# Designing a Nanobody Against a Helix-Turn-Helix Regulator

Some binding sites offer one deep pocket to fill. This one asks for a compromise. The target is a DNA-binding transcriptional regulator of the XRE family, whose helix-turn-helix fold is a common way for proteins to grip DNA. The site combines greasy helix and loop residues with charged neighbors, so a binder must bury oily side chains while giving the charges suitable partners.

Our binder is a nanobody, a single antibody domain that reaches its target mainly through three loops, CDR1 to CDR3. We follow mutations tried one after another, each on the best design so far, which we call the working design. All the structures and effects here were computed by modelling, and no experiment has confirmed them.

Target sequence: MGNNENERLKLIRKALGYSQLDFAQSIGLTQGGYSDIERGKNGLSGKVKLMLINIHKININYLEKNQGEMFFIETPPDQPEVVNTTSDPNAGSDTKDRMIELLQADIKRLNAERDLYIELLQAKDKTIAALERQLKK

Starting nanobody: QVQLVETGGGLVQPGGSLKLSCAASGSISSFNLVGWYRQAPGKQRELVATMNKAGEAFSEDSVKGRFTISRDNAKNTVYLQMNSLKPEDTAVYYCNALRLDGRYKSYWGQGTQVTVSS

Predicted structure:
């Protein structure tokens, strides 16, 4: 039984040296909303995970599964290449694939919201036109 | 620029203890995190225990109560006391230091084998 992603998020915040308030602001949350996530009352949404990846370069596989390093790290040129990274064929590509999944889901959600707003605007235009005709009568 | 060398691994019976040491060639007090990862055969590397600058320790649930991380900043050394060892703790254990200073820089040791077998 491993730590859940909420506890790993708390460790990430502490490693970065942020207070709850400052960390919440960095990813577009209120302090109260963020505090609820850290204490396990709420889960991490896909949108929050995208913000963590984009803003703090967090490795989503660490956050979700405790796999690999906490952040996306450029290997320093003076590090020996003998660093033993497992040759699991899915290890490096899993992070990019997971990020693509999150982005695709967000695009789908945003497209649905846009389509709903277009329908609402069209309905309001029809109402305005009907009211304008009544005034000319 | 910083080198990490692990010692203390070996073969131990279930229920036994080992203490791992990680000697750093430079100051460990400047790192945001220092700690230990492990990699079992056929598995990805996973965090075991880590300690931040303030000295707060974090351990994975599978090792809580059995493993204790500590450090000695004067000796630039990080320790992992492993008690009540189980066969599933068998892995290569790696020392890691993470610096968040404009860029994310991670430093690794070569690893030390821990084998828990009767």
């Amino acid at each position: 039984m491993g730590n859940n992603e909420n506890e790993r998020l708390k460790l990430i915040r502490k490693a970065l040296g942020y207070s709850q308030l400052d960390f919440a602001q960095s990813i577009g949350l209120t302090q109260g909303g963020y505090s609820d996530i850290e204490r396990g009352k709420n889960g991490l949404s896909g949108k929050v995970k995208l913000m963590l990846i984009n803003i703090h370069k967090i490795n989503i596989n660490y956050l979700e599964k405790n796999q690999g390093e906490m952040f996306f790290i450029e290997t320093p040129p003076d590090q020996p290449e003998v660093v033993n990274t497992t040759s699991d064929p899915n290890a490096g590509s899993d992070t990019k694939d997971r990020m693509i999944e999150l982005l695709q889901a967000d695009i789908k959600r945003l497209n649905a919201e846009r389509d709903l707003y277009i329908e609402l605007l069209q309905a309001k235009d029809k109402t305005i036109a009907a009211l304008e005709r009544q005034l000319k009568k | 620029q910083v080198q990490l060398v692990e010692t203390g691994g070996g073969l131990v019976q279930p229920g036994g203890s080992l203490k791992l040491s990680c000697a750093a060639s430079g100051s460990i007090s400047s790192f945001n995190l220092v700690g230990w990862y492990r990699q079992a055969p056929g598995k990805q590397r996973e965090l075991v225990a880590t300690m931040n600058k303030a000295g707060e320790a974090f351990s994975e649930d599978s090792v809580k109560g059995r493993f204790t991380i500590s450090r000695d900043n004067a000796k630039n050394t990080v320790y992992l006391q492993m008690n009540s060892l189980k066969p599933e703790d068998t892995a290569v254990y790696y020392c890691n230091a993470l610096r968040l200073d404009g860029r994310y820089k991670s430093y690794w040791g070569q690893g030390t084998q821990v084998t828990v077998s009767s």

Residues are numbered sequentially along each chain shown, not by an antibody scheme. At the start, the binder's L33, L98 and L100 covered a greasy patch formed by the target's A15, L16, M70 and F71. Nearby, the binder's T50 and F58 met the target's L11, and its E56 paired with the target's K14.

## Step 1: Y107V

Y107 sat late in CDR3 and only grazed the target's Q79. The mutation swapped its polar aromatic ring for a small, greasy side chain. Adding Y107V to the binder should make binding much weaker. The model no longer settled on a reliable way for the pair to dock, and so slight a lost contact does not explain so large a drop. The starting design remained the working design.

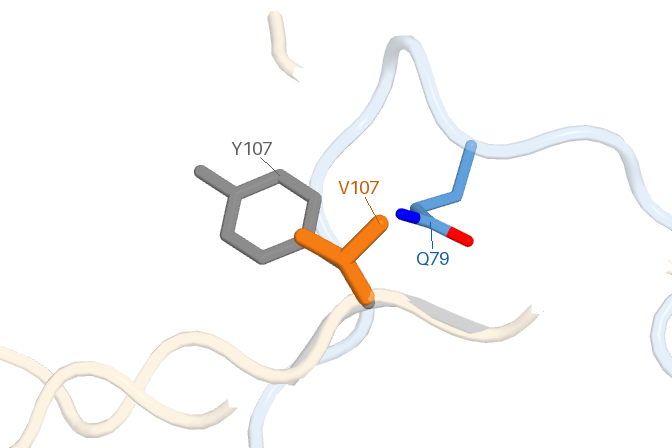
Y107V laid onto the earlier design's pose, with the old side chain in gray, the new one in orange and the target's Q79 in blue. The close-ups each come from a single predicted structure, whose polar contacts are dashed; some don't hold up in repeat predictions, and the text doesn't count them.

## Step 2: L33I

In CDR1, L33 nestled against the target's A15 and M70. Isoleucine is equally greasy and has the same number of atoms, but branches closer to the backbone. Think of L33I as a major predicted downgrade to binding. The docking became uncertain, perhaps because this spot is sensitive to side-chain shape as well as greasiness. L33 stayed.

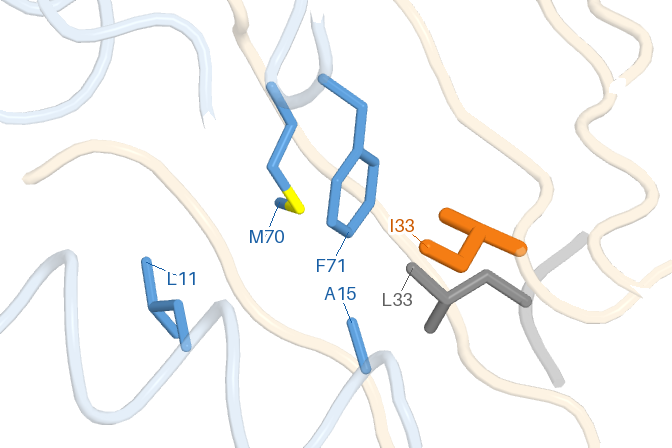
L33I beside the target's L11, A15, M70 and F71.

## Step 3: S59R

S59, in CDR2, had no steady contact with the target. This mutation replaced a small polar side chain with a long, positively charged one. S59R, compared with the working design, is predicted to reduce affinity for the target substantially. No dependable pose emerged. Arginine's added bulk and charge may be hard to accommodate, though the contacts cannot confirm it. The serine was kept.

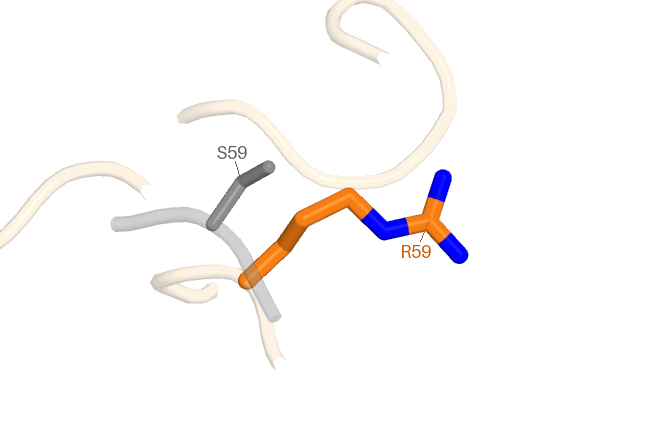
S59R, with no target residue close enough to be drawn.

## Step 4: E56Y

E56 in CDR2 formed a salt bridge with the target's K14, negative against positive. Tyrosine brings an aromatic ring but no such charge. Adding E56Y to the binder should make binding much weaker, according to the model. It could not place the complex with confidence, and the loss of the charge pairing is a likely contributor. The working design kept E56.

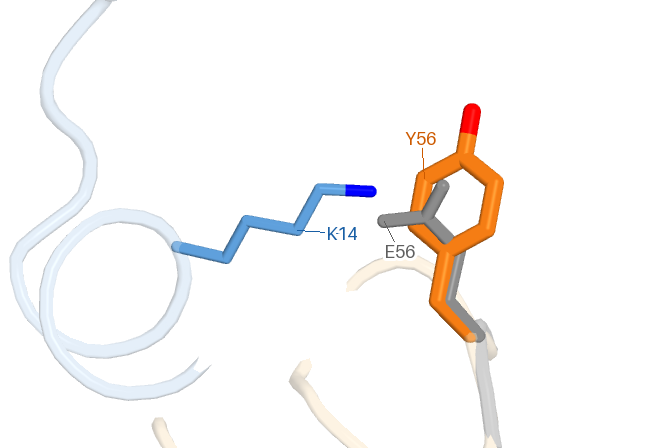
E56Y laid onto the earlier design's pose, near the target's K14.

## Step 5: L33V

Back in CDR1, L33 still rested against the target's A15 and M70. Valine is greasy too, but shorter than leucine. Think of L33V as another large downgrade to binding, as predicted. Again the model was unsure how the partners fit together. Like isoleucine, valine branches next to the backbone, so leucine's particular shape may be what suits this spot. L33 remained.

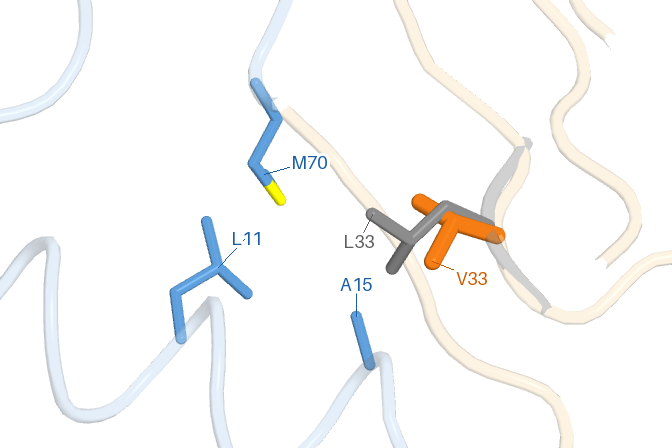
L33V laid onto the earlier design's pose, near the target's L11, A15 and M70.

## Step 6: F58W

F58, in CDR2, lay against the target's L11. Tryptophan keeps the aromatic character but is larger. F58W, compared with the working design, is predicted to reduce affinity for the target. W58 still met L11 and also touched K14, so the contact list alone does not explain the loss. The extra bulk may fit less comfortably. The phenylalanine stayed.

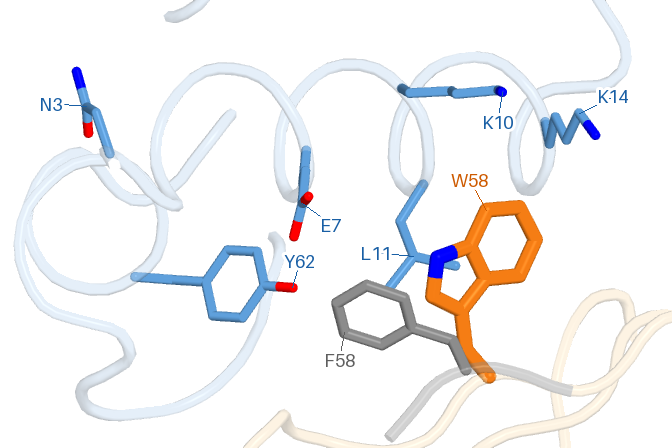
F58W among the target's N3, E7, K10, L11, K14 and Y62.

## Step 7: E56L

E56 was still paired with the target's K14 when leucine took its place, trading a charge for a greasy side chain. Adding E56L to the binder should make binding much weaker, by the model's estimate. No trustworthy pose came back. As with tyrosine, the new residue could not offer K14 a negative charge, which probably matters here. E56 was retained.

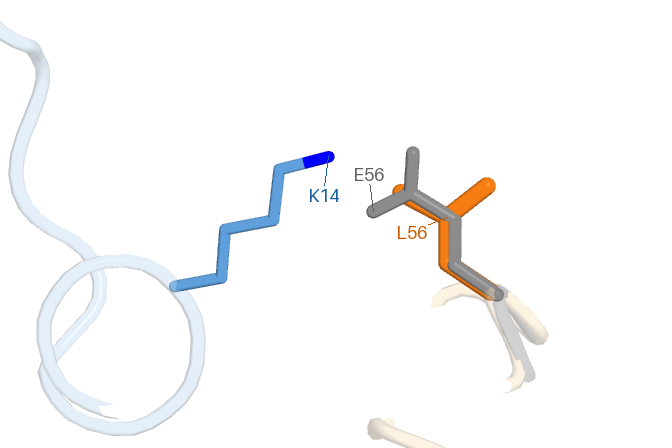
E56L laid onto the earlier design's pose, near the target's K14.

## Step 8: F31L

F31, in CDR1, made no steady contact with the target. Leucine is also greasy, but smaller and not aromatic. Think of F31L as a predicted upgrade to binding. L31 made no steady contact either, so the contacts leave the gain unexplained. The mutation was adopted, and the working design now carried L31.

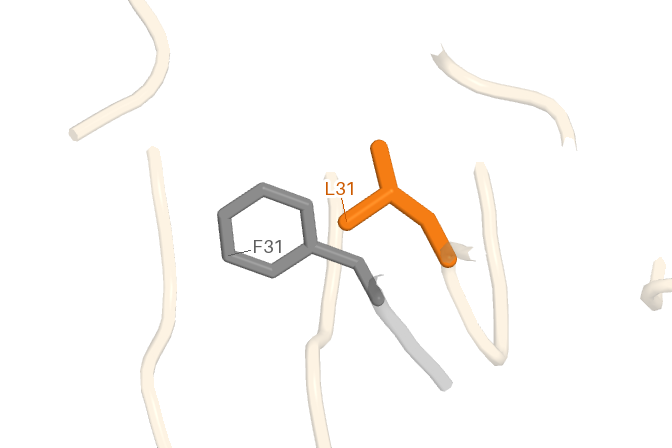
F31L, with no target residue close enough to be drawn.

## Step 9: L98A

L98, in CDR3, pressed against the target's F71. Alanine is greasy but very short. L98A, compared with the working design, is predicted to reduce affinity for the target by a wide margin. A98 had no steady contact, and the whole pose shifted. The binder's Y104 gained a hydrogen bond to E69, but N32 lost its bond to the backbone of A15. Alanine is probably too short to fill leucine's place. L98 stayed.

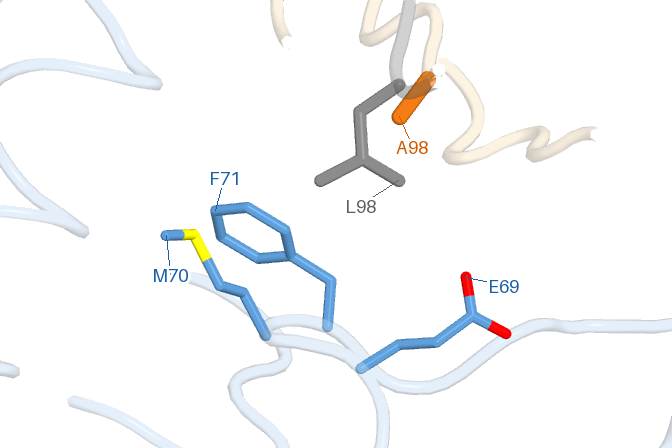
L98A near the target's E69, M70 and F71.

## Step 10: F58L

In the working design, F58 touched the target's E7 and L11. Leucine keeps the greasiness but loses the ring. Adding F58L to the binder should make binding much weaker, the model suggests. L58 met L11 and K14 instead, while elsewhere N32 lost its hydrogen bond to A15 and L100 lost touch with A15 and L16. Losing the aromatic ring may be part of the problem. F58 was kept.

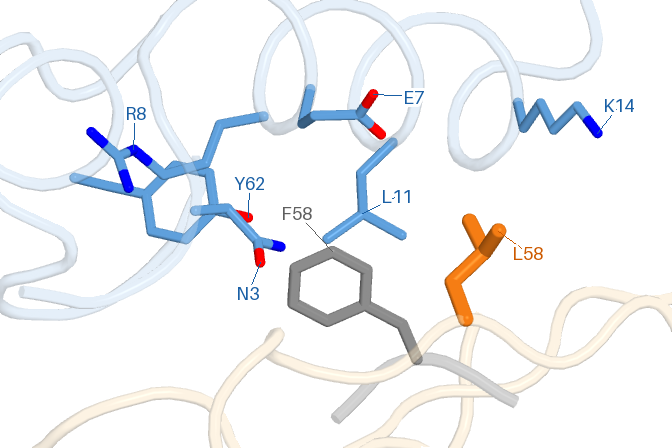
F58L among the target's N3, E7, R8, L11, K14 and Y62.

## Step 11: F58M

The same phenylalanine, still against the target's E7 and L11, was next replaced by methionine, which is long, flexible and not aromatic. Think of F58M as a severe downgrade to predicted binding. M58 reached L11 and K14, and other binder residues gained hydrogen bonds to the backbones of K14 and M70. Even so, N32's bond to A15 was gone. Here too, the missing ring is a plausible cause. F58 held its place.

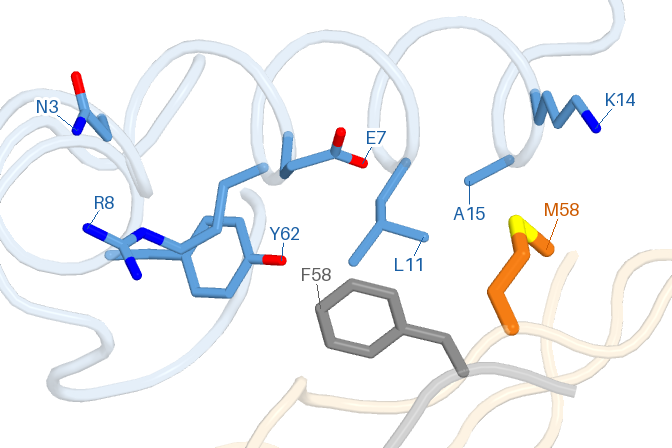
F58M among the target's N3, E7, R8, L11, K14, A15 and Y62.

## Step 12: Y104R

Y104, in CDR3, lay against the target's L16 and F71 in the working design's pose. Arginine replaced the ring with a long, positively charged side chain. Y104R, compared with the working design, is predicted to enhance affinity for the target. R104 kept its contact with F71, gave up L16 and hydrogen-bonded to the backbone of H56. That added polar contact may account for the gain. R104 joined L31 in the working design.

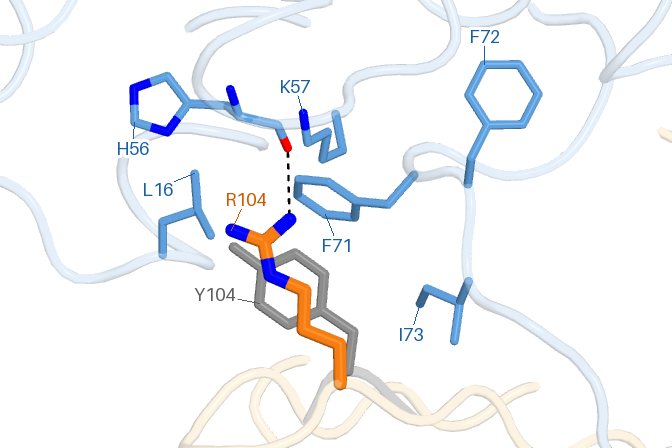
Y104R among the target's L16, H56, K57, F71, F72 and I73.

## Step 13: L100D

L100, in CDR3, touched the target's A15, L16 and F71. Aspartate is smaller and negatively charged. Adding L100D to the binder should make binding far weaker, as modelled. D100 held no steady contact, and N32 lost its hydrogen bond to A15. A charged group is likely a poor match for such greasy surroundings. L100 stayed.

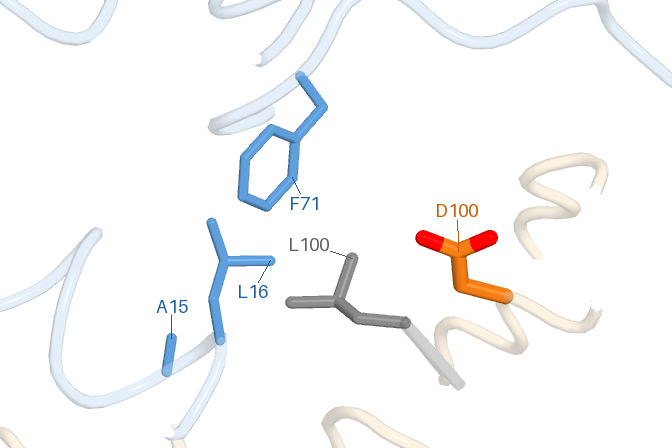
L100D near the target's A15, L16 and F71.

## Step 14: L100W

L100 still covered A15, L16 and F71 on the target when tryptophan, greasy but much larger, was tried. Think of L100W as a large predicted downgrade to binding. W100 kept only F71, while the binder's T50 lost L11 and N32 lost its bond to A15. The space here may be too tight for so big a side chain. The leucine was retained.

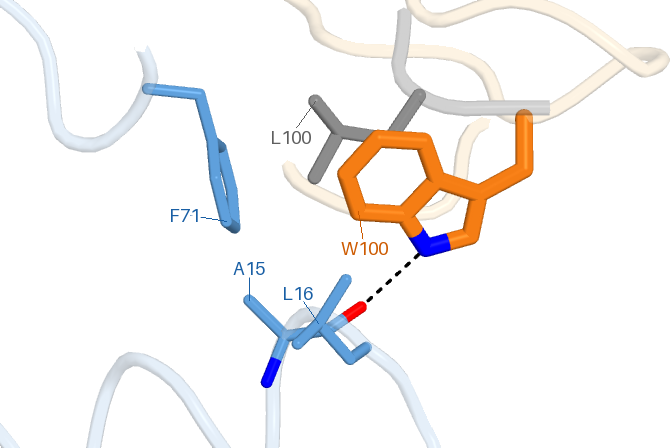
L100W near the target's A15, L16 and F71.

## Step 15: R104G

R104, adopted earlier, hydrogen-bonded to the backbone of the target's H56 and lay along F71. Glycine has no side chain to do either. R104G, compared with the working design, is predicted to reduce affinity for the target greatly. The model lost its grip on a single docking arrangement, and the missing side-chain contacts offer a simple reason. R104 remained.

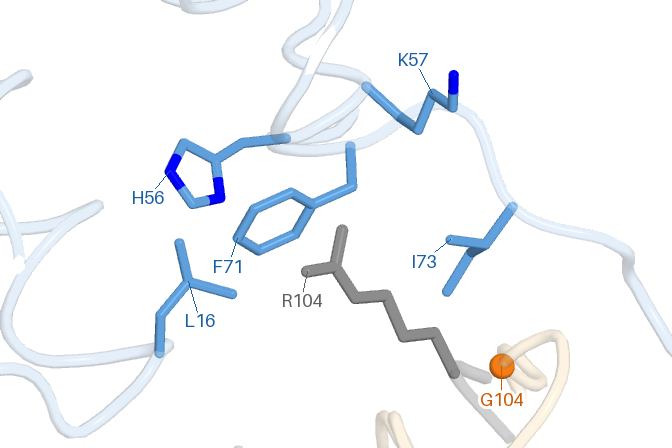
R104G among the target's L16, H56, K57, F71 and I73.

## Step 16: N32G

In CDR1, the side chain of N32 hydrogen-bonded to the backbone of the target's A15. Adding N32G to the binder should make binding much weaker, on the model's reckoning. G32 had no steady contact. Nearby, F58 lost E7 and L100 lost L16, although L98 gained I73. Glycine cannot supply the side-chain hydrogen bond, which probably hurts. N32 was kept.

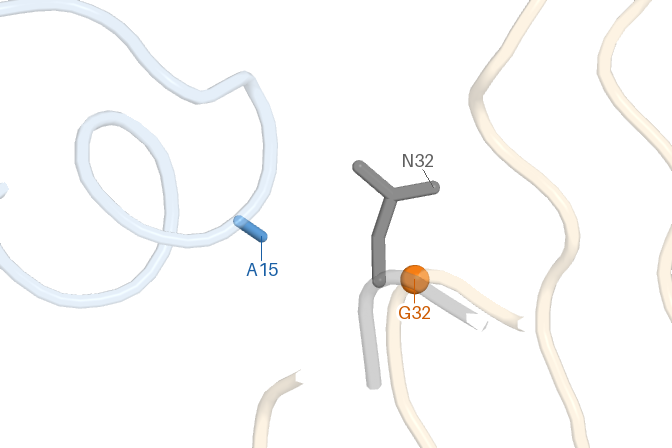
N32G near the target's A15.

## Step 17: N52L

N52, a polar residue in CDR2, had no steady contact with the target. Leucine is greasy and of similar size. Think of N52L as a predicted upgrade to binding. L52 now touched the target's L11, K14 and A15, and a greasy side chain probably suits L11 and A15 better than a polar one. L52 joined L31 and R104 in the working design.

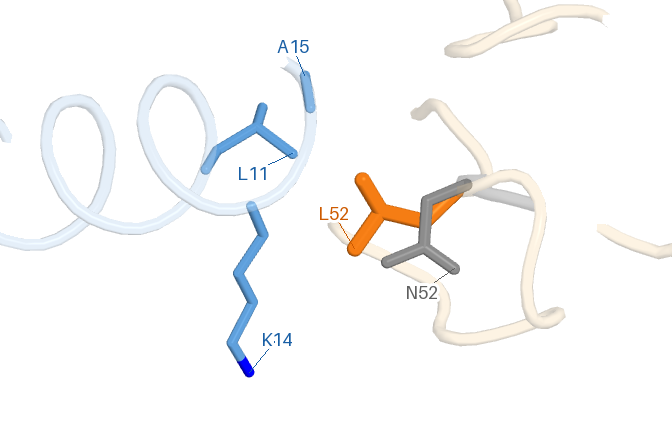
N52L, with the old binder laid onto the new pose, near the target's L11, K14 and A15.

## Step 18: L98K

L98 again lay against the target's F71. Lysine is long like leucine, but positively charged. L98K, compared with the working design, is predicted to preserve affinity for the target. K98 formed a salt bridge with E69 and touched M70, while the binder's W108 gained a hydrogen bond to E69. These charged and polar contacts may have offset the lost contact with F71. With no clear gain, the working design kept L98.

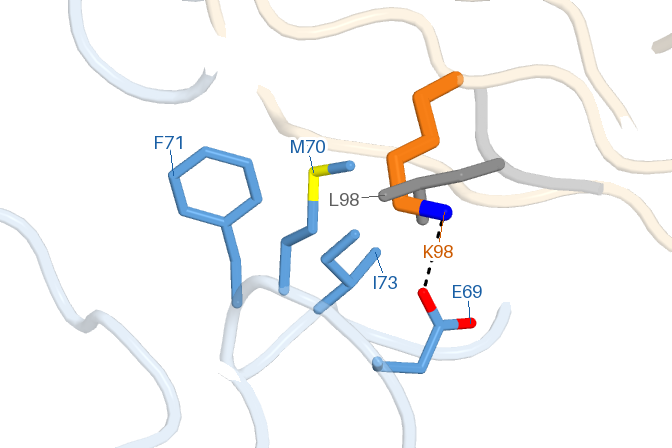
L98K among the target's E69, M70, F71 and I73.

## The final design

The best design combined F31L, Y104R and N52L, and its predicted binding was far better than the starting nanobody's.

Final nanobody: QVQLVETGGGLVQPGGSLKLSCAASGSISSLNLVGWYRQAPGKQRELVATMLKAGEAFSEDSVKGRFTISRDNAKNTVYLQMNSLKPEDTAVYYCNALRLDGRRKSYWGQGTQVTVSS

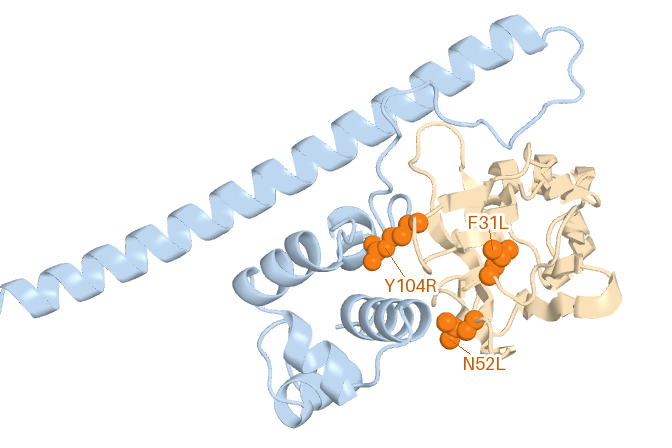
The whole final complex, with the target in pale blue, the binder in pale orange and the side chains that differ from the start as orange spheres.

## What this target wants from a binder

The predictions favor a greasy center with well-placed polar contacts around it. Against A15, L16, M70 and F71, they favor leucine at binder positions 33 and 100. Isoleucine and valine fared badly at the first, aspartate and tryptophan at the second. Position 98 seems to need reach: alanine was too little, but lysine held even by turning to E69.

Along the helix bearing L11 and K14, leucine at 52 adds useful greasy contact. Phenylalanine is the best choice tried at 58, with tryptophan less damaging than leucine or methionine. E56 should keep its negative charge facing K14, since neither uncharged replacement was tolerated.

Two side chains that hydrogen-bond to the target's backbone also look worth protecting: N32, which meets A15, and R104, which meets H56. Glycine was costly at both.

Some lessons remain open. Leucine at 31 helped without touching the target, while Y107V and S59R did harm that the contacts cannot explain. The safer course is to treat residues at the edge of the interface with care, even when they seem idle.